Scientist: A leucine sits among lysines and prolines in the tail of our target, a GIY-YIG domain-containing protein from candidate division MSBL1. Here is the target sequence: MYYVYMLRLSDNSIYTGFTSDLEGRIKAHKSGRGSKYVKGRLPLKLVYVEKHKSRSEVMHRENQIKKWSKEKKEKLIQNQKPLKP

And the starting minibinder: METITMRQSRNGVSERDAPAPDRRFTILAMDDPERGVVQLVVFEKSPDSDDDYGRAAAAREPGDPNRFRQVIRLAGREFDVIVTVE

Here is the predicted structure of the unmutated complex.
């Protein structure tokens, strides 16, 4: 199982990444061991997650998202599907 | 009603299975301290993918600042979701 995720950073920017171990990856980012970009902009907040069954699918999706404007990423974060009652 | 207990760190994430009779779900919990809730992201498992099924918020329980709770219904089965953030 693979995850695409988005982090809200301290400068209000959005960081997009992928991983097969979401919990471990978020822990690494929080401790400053994940990425120099994220380390310089702590604290972080996990704001979006989606799942993919294959590595090729998740890499393709992440590459897609990284080409998006911040505004388009914000719309994806804001338009998350509510659970029906 | 089934109880699902989840534990995670602040600004962290956890995930648990939520099985219903003929459909399989997972619940992913994301800490949202700015809103004072835990966001619950539900996925439905399929052979080829885990599909985004929907999202809900677990409210902070009165009397326990680290415990968040929401009852959700998935495929006609109720789940009492309890998340501890520490």
């Amino acid at each position: 199982m693979y995850y695409v995720y988005m982090l809200r950073l301290s400068d209000n920017s959005i960081y997009t990444g992928f991983t097969s171990d979401l919990e471990g990856r978020i822990k690494a980012h929080k401790s400053g061991r994940g990425s120099k970009y994220v380390k310089g902009r702590l604290p972080l907040k996990l704001v979006y997650v989606e799942k993919h069954k294959s590595r090729s699918e998740v890499m393709h999706r992440e590459n897609q998202i990284k080409k998006w404007s911040k505004e388009k990423k914000e719309k994806l974060i804001q338009n998350q599907k509510p659970l029906k009652p | 009603m089934e109880t699902i207990t989840m534990r995670q760190s602040r600004n962290g994430v956890s995930e648990r299975d939520a099985p219903a009779p003929d459909r399989r779900f997972t619940i992913l919990a994301m800490d949202d301290p700015e809103r004072g809730v835990v966001q619950l992201v539900v996925f439905e498992k399929s052979p080829d993918s885990d599909d985004d099924y929907g999202r809900a918020a677990a409210a902070r329980e009165p009397g326990d600042p680290n415990r968040f709770r929401q009852v959700i219904r998935l495929a006609g089965r109720e789940f009492d979701v309890i998340v501890t953030v520490e």

Colleague: That is the target's Leu83. The site also spans strand residues Lys45 to Lys51 and a helix bearing Glu23, Lys27 and Lys30. All structures and outcomes here are model predictions, untested by experiment.

Scientist: True or false: p.Asp50Phe+p.Asp52Asn weakens the starting binder.

Colleague: False, predicted binding strengthens, making this the incumbent, our best so far. In the binder's fifth strand, Phe50 gives up salt bridges to target Lys51 and Lys53 but lies against both and Met1. Lysine's long hydrocarbon stem may suit a ring. Asn52 only grazes the target, though either mutation could contribute.

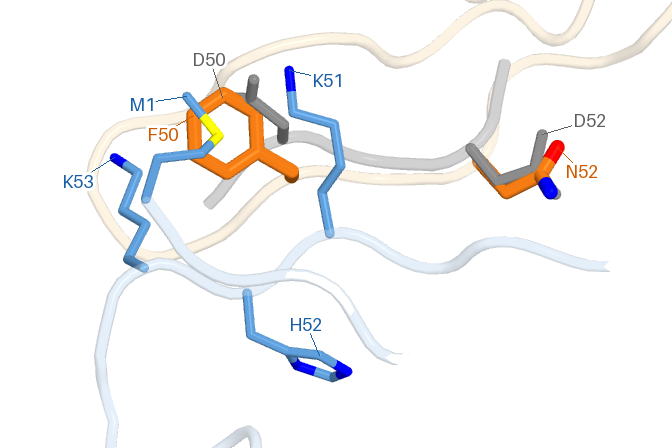
p.Asp50Phe+p.Asp52Asn near target Met1, Lys51 and Lys53, with old side chains gray, new ones orange and target residues blue. Only one of the repeated predictions is pictured each time, with dashes for its possible hydrogen bonds; the text counts only contacts that most of the models share.

Scientist: Would p.Phe43Tyr+p.Tyr53Leu compromise the incumbent's hold?

Colleague: Yes, a looser hold is predicted. Tyr43, in the fourth strand, hydrogen-bonds to the backbone of target Val49 but stops packing against Val49 and Glu50. Leu53 loses tyrosine's contact with target Leu83. The lost packing probably outweighs the new bond.

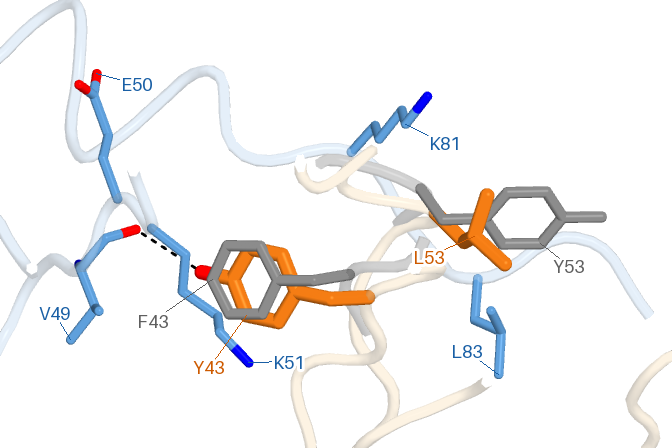
p.Phe43Tyr+p.Tyr53Leu beside target Val49, Glu50, Lys51 and Leu83.

Scientist: Suppose someone swapped in p.Leu28Phe+p.Phe50Tyr+p.Gly54Ala. An upgrade?

Colleague: No, a large predicted downgrade, with no reliable binding pose. Binder Leu28 rested against target Val49, and Gly54 skirted the tail. Every mutation adds bulk, so crowding is conceivable, but the culprit is unclear.

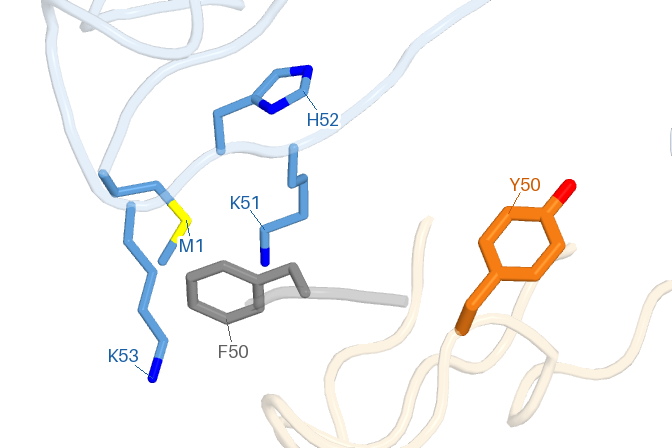
p.Phe50Tyr overlaid on the incumbent's pose, near target Met1, Lys51 and Lys53.

Scientist: Which way does p.Met30Ser+p.Glu34Asp shift affinity?

Colleague: Upward, by prediction, giving a new incumbent. Ser30, in the third strand, largely gives up methionine's contact with target Leu46. Loop residue Asp34 trades a salt bridge with target Lys45 for contact with Pro43. Meanwhile, binder Ser9 switches its hydrogen bonding from target Lys30 to Glu23 and Lys27, and binder Asn11 takes over Lys30. Shorter side chains may let that loop settle against the helix.

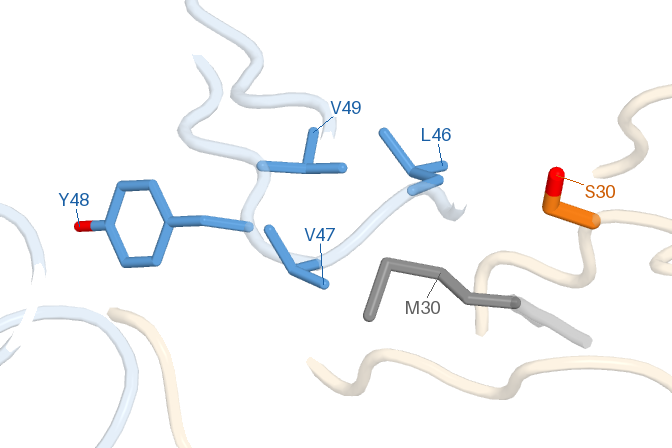
p.Met30Ser beside target Leu46 through Val49.

Scientist: Does p.Gln39Lys+p.Arg73Gln retain less affinity than the incumbent?

Colleague: Yes, far less is predicted. Lys39 gains a hydrogen bond to the backbone of target Leu46, but Gln73 loses arginine's backbone pairing with target Lys84 and its packing against Pro85. The tail's release may matter, as may a positive charge near target Lys45.

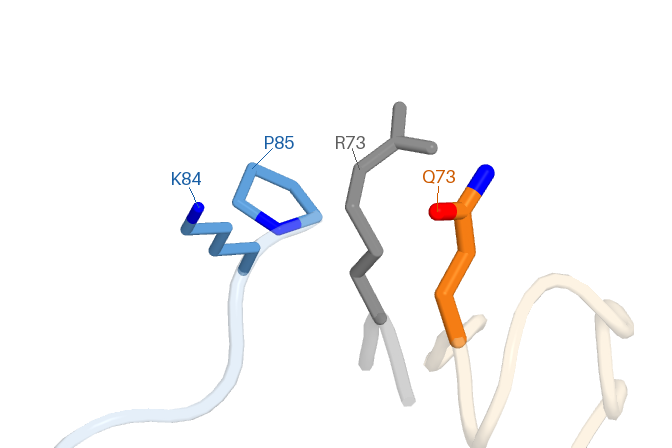
p.Arg73Gln beside target Lys84 and Pro85.

Scientist: Can p.Met6Phe+p.Glu15Arg+p.Pro62Asp be regarded as beneficial?

Colleague: No, it is modelled as highly detrimental. Binder positions 6 and 62 make no lasting target contact. In the second strand, Arg15 keeps a hydrogen bond to target Tyr3, but its salt bridge is with Glu23, whereas glutamate's was with Lys51. The pose shifts and the binder's loop loses hydrogen bonds to the helix, plausibly through that charge reversal.

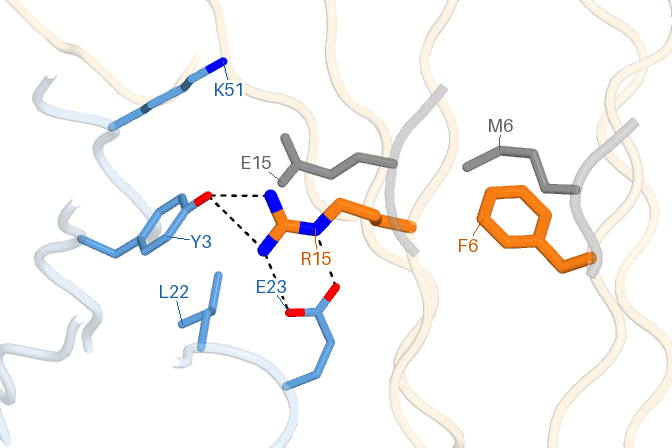
p.Met6Phe+p.Glu15Arg with target Tyr3, Glu23 and Lys51.

Scientist: True or false: p.Ser9Ala+p.Phe50Asp+p.Ala58Val weakens binding.

Colleague: True, predicted binding is far weaker. Ala9 lacks the hydroxyl that bonded to target Glu23 and Lys27. Asp50 recovers a salt bridge to target Lys51 but loses the ring's contact with Met1 and Lys53. Position 58 stays clear of the target, so the other losses seem likelier causes.

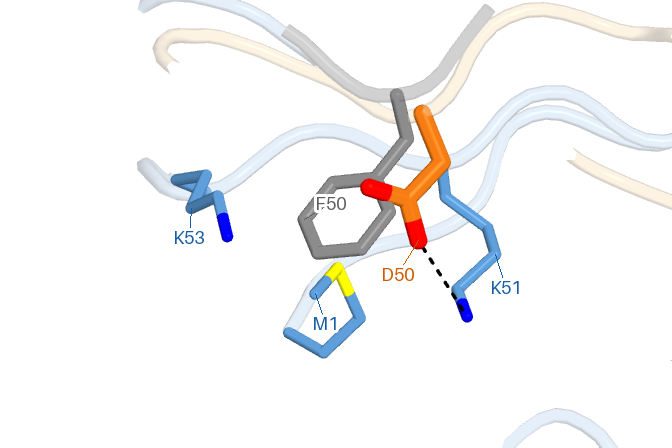
p.Phe50Asp beside target Met1, Lys51 and Lys53.

Scientist: Would p.Ser30Ala+p.Gln39Glu+p.Phe43His compromise the hold?

Colleague: Unlikely; the predicted hold tightens, and this becomes the incumbent. His43 hydrogen-bonds to the backbone of target Val49, as tyrosine did, but also stays packed against Val49 and Lys51. Ala30 and Glu39 only brush the target, though glutamate may suit its nearby Lys45. Along the tail, binder Tyr53 now bonds to Lys81, and binder Arg73 pairs with Leu83 instead of Lys84. No mutation can take sole credit.

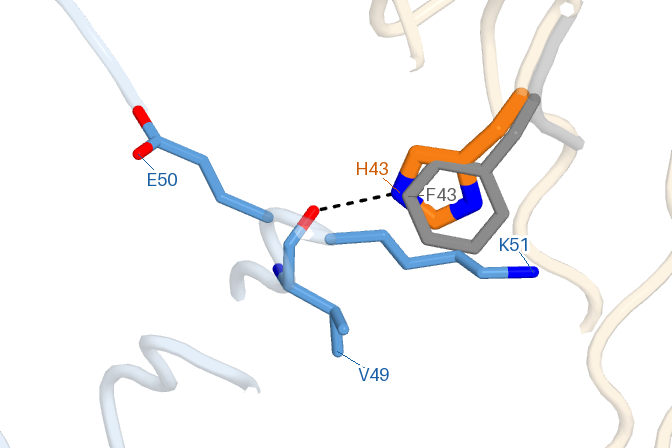
p.Phe43His beside target Val49, Glu50 and Lys51.

Scientist: Would swapping in p.Glu15Gln+p.Phe50Met be an upgrade?

Colleague: No, a steep predicted downgrade, without a dependable pose. Gln15 cannot form glutamate's salt bridge, and Met50 replaces a flat ring with a flexible chain. Both original residues touched target Lys51, so that spot may suffer twice.

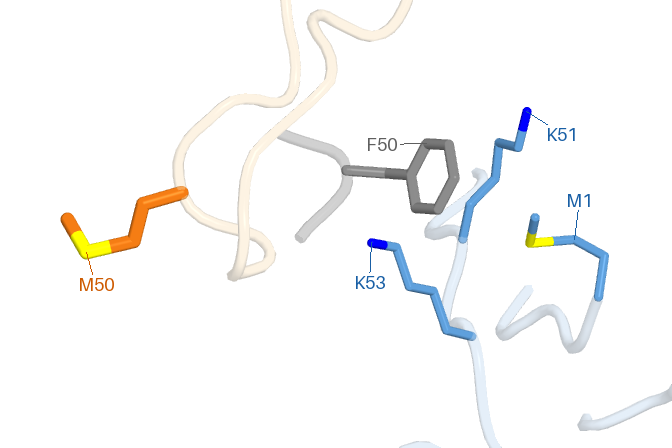
p.Phe50Met overlaid on the incumbent's pose, near target Met1, Lys51 and Lys53.

Scientist: Predict the direction for p.Asn52Arg+p.Ala57Ile.

Colleague: Predicted affinity drops sharply. Binder Asn52 by now lies against target Tyr48 and bonds to the Val49 backbone. Arg52 keeps that and also reaches Gln80, while Ile57 loses a glancing contact with target Lys84. Hydrogen bonds to target Glu23, Lys30 and Leu44 disappear elsewhere, which the local contacts don't explain.

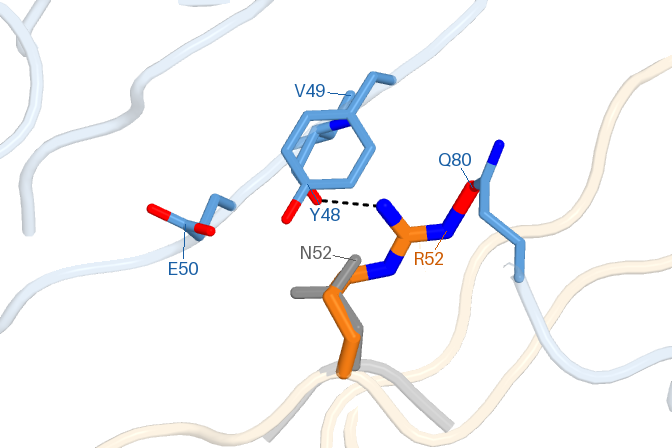
p.Asn52Arg among target Tyr48, Val49 and Gln80.

Scientist: Does p.Asn11Phe+p.Val13Glu+p.Asn52Asp retain less affinity?

Colleague: Yes, much less is expected, and no credible pose emerges. Phe11 lacks the amide that bonded to target Lys30. Glu13 puts an acid where valine lay against target Glu23, inviting repulsion. Asp52's side chain cannot donate a hydrogen bond as asparagine's can. Any of these could be responsible.

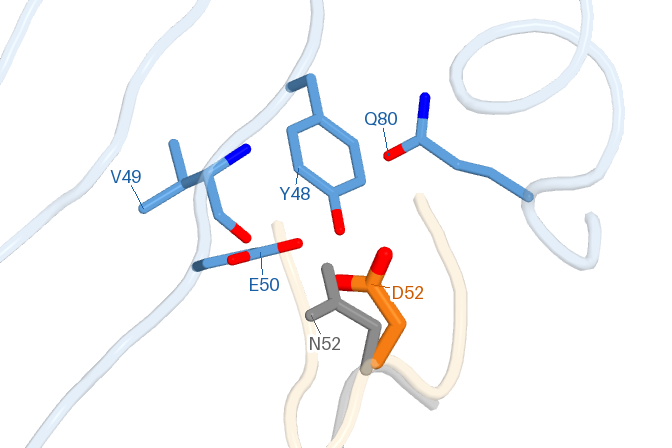
p.Asn52Asp overlaid on the incumbent's pose, near target Tyr48, Val49 and Gln80.

Scientist: Is p.Ala30Leu+p.Arg55Leu beneficial for engaging the target?

Colleague: No, the predicted harm is large. Leu30 gains packing against target Ile26 and Leu46. But binder Arg55 linked the target's strand and tail, bonding to the backbones of Leu46 and Val47, touching Gln80, and pairing its own backbone with Lys81 and Leu83. Leu55 only packs against Val47, and losing that link probably outweighs the gain.

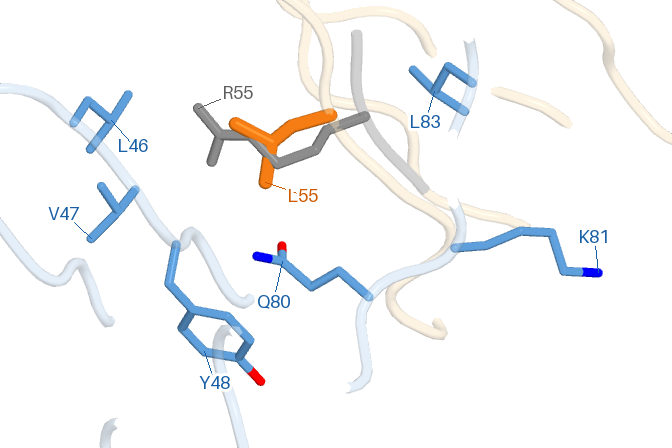
p.Arg55Leu among target Leu46, Val47, Gln80, Lys81 and Leu83.

Scientist: True or false: p.Asp48Glu+p.Phe50Ile makes a weaker binder.

Colleague: True, far weaker by prediction. Glu48 loses a faint loop contact with target Lys53 and Glu57. Ile50 touches the same target residues as phenylalanine, so the contacts explain little. A branched side chain may cover them less well than a ring.

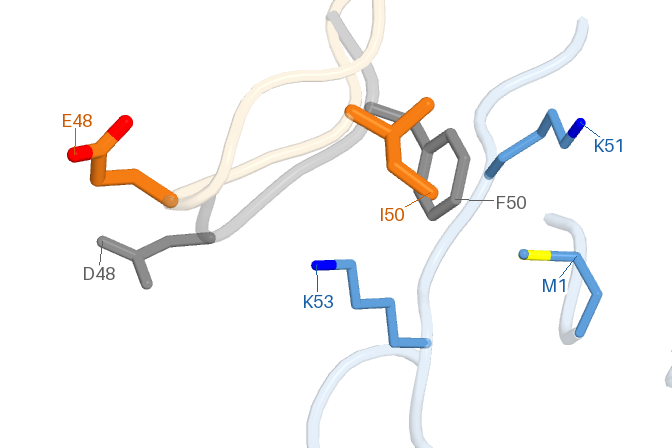
p.Asp48Glu+p.Phe50Ile near target Met1, Lys51 and Lys53.

Scientist: Would p.Val42Trp+p.Phe50Ile+p.Glu78Tyr compromise the hold?

Colleague: Yes, severely in the prediction, which finds no trustworthy pose. Binder Val42 sat against target Leu83 and binder Glu78 against Pro85, so large rings might crowd the tail. The ring at position 50 is also gone again.

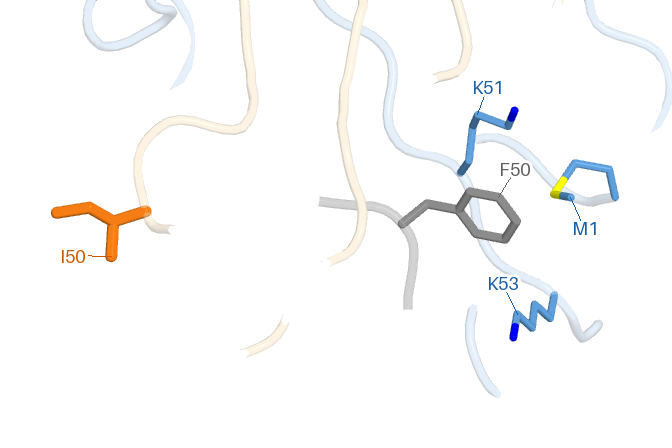
p.Phe50Ile overlaid on the incumbent's pose, near target Met1, Lys51 and Lys53.

Scientist: Suppose we had p.Gly54Ile+p.Arg73Trp. An upgrade?

Colleague: No, a major predicted downgrade, with the pose unresolved. Binder Gly54 passed close to target Lys81 and Leu83, while binder Arg73 paired with Leu83 and lay against Pro85. Bulk at either position might obstruct the tail.

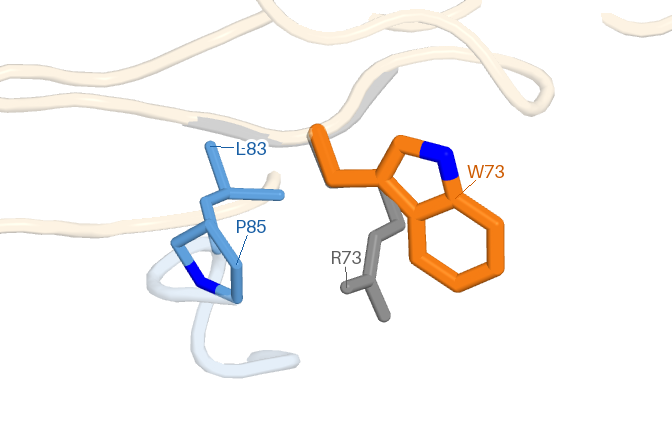
p.Arg73Trp overlaid on the incumbent's pose, near target Leu83 and Pro85.

Scientist: Where does p.Pro33Lys+p.Arg55Asp send affinity?

Colleague: Far downward in the model, with no convincing pose. Lys33 brings positive charge to a loop near target Lys30. Asp55 has neither arginine's reach nor its hydrogen-bond donors, so it probably cannot engage the backbones of target Leu46 and Val47.

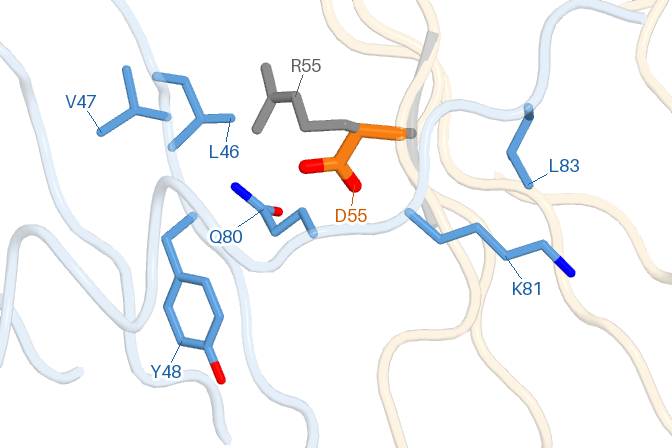
p.Arg55Asp overlaid on the incumbent's pose, near target Leu46, Val47, Gln80 and Leu83.

Scientist: Does p.Leu28Ile+p.Gln70Ala+p.Glu78Arg retain less affinity?

Colleague: Yes, far less is computed. Ile28, like leucine in the incumbent, only skims the target. Ala70 loses glutamine's contact with target Lys84, and Arg78 largely leaves Pro85 while adding positive charge by the lysine-rich tail. A looser tail may contribute, though hydrogen bonds to the helix also vanish.

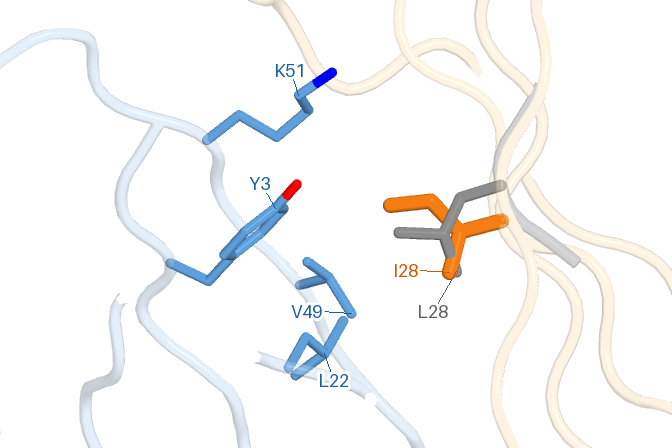
p.Leu28Ile near target Tyr3, Leu22, Val49 and Lys51.

Scientist: Can p.Glu15Gln+p.Ile72Ala be called beneficial?

Colleague: No, it is predicted to be very damaging, and the pose is uncertain. Gln15 again removes the charge facing target Lys51, while Ala72 shortens a sixth-strand side chain that lay against target Leu83. Either loss could matter.

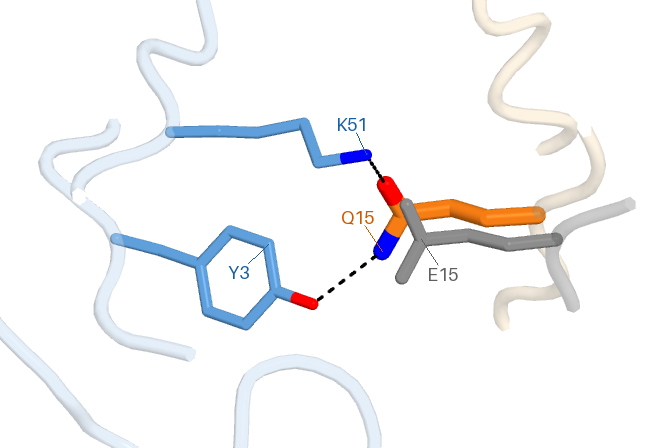
p.Glu15Gln near target Tyr3 and Lys51.

Scientist: True or false: p.Arg35His+p.Leu74Phe weakens binding.

Colleague: False; predicted binding barely shifts, and the incumbent stays. His35 still rests against target Lys45 but loses the bond to the Leu44 backbone, and Phe74 loses contact with target Leu83. New salt bridges from binder Asp32 and Glu39 to Lys45 may compensate.

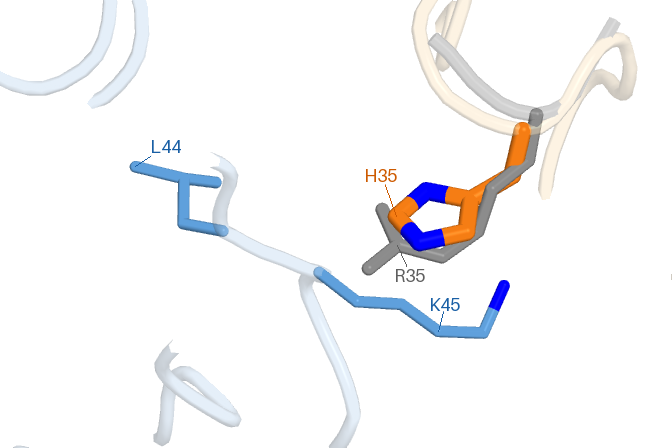
p.Arg35His beside target Leu44 and Lys45.

Scientist: Which design is best overall?

Colleague: The one carrying p.Met30Ala+p.Glu34Asp+p.Gln39Glu+p.Phe43His+p.Asp50Phe+p.Asp52Asn. It is predicted to bind far better than the start, with a confidently modelled interface. Its sequence is: METITMRQSRNGVSERDAPAPDRRFTILAADDPDRGVVELVVHEKSPDSFDNYGRAAAAREPGDPNRFRQVIRLAGREFDVIVTVE

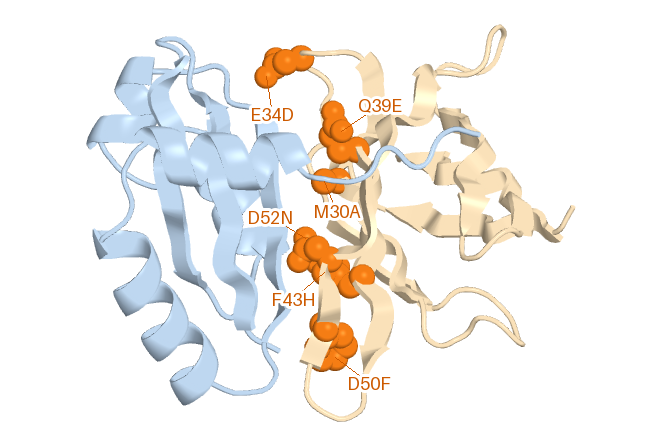
The final complex, with the target pale blue, the binder pale orange and side chains that differ from the start as orange spheres.

Scientist: So what does this target want from a binder?

Colleague: Mutations always came in groups, so single-position preferences are inferences. Around target Lys51, the predictions favor an acid at binder position 15 and phenylalanine at 50. Along the target's strand, they favor side chains that hydrogen-bond to its backbone: binder His43, Asn52 and Arg55. Target Leu83 is best met by binder Val42, Tyr53 and Ile72, with Arg73 pairing along the tail. Facing the helix, they favor small polar residues at binder positions 9 and 11, valine at 13 and a small residue at 30.

They disfavor removing the charge at 15, shortening Arg55, adding bulk at 42 or 54, and bringing new positive charges toward the target's lysines. An extra local contact is no assurance of better predicted binding when contacts elsewhere give way.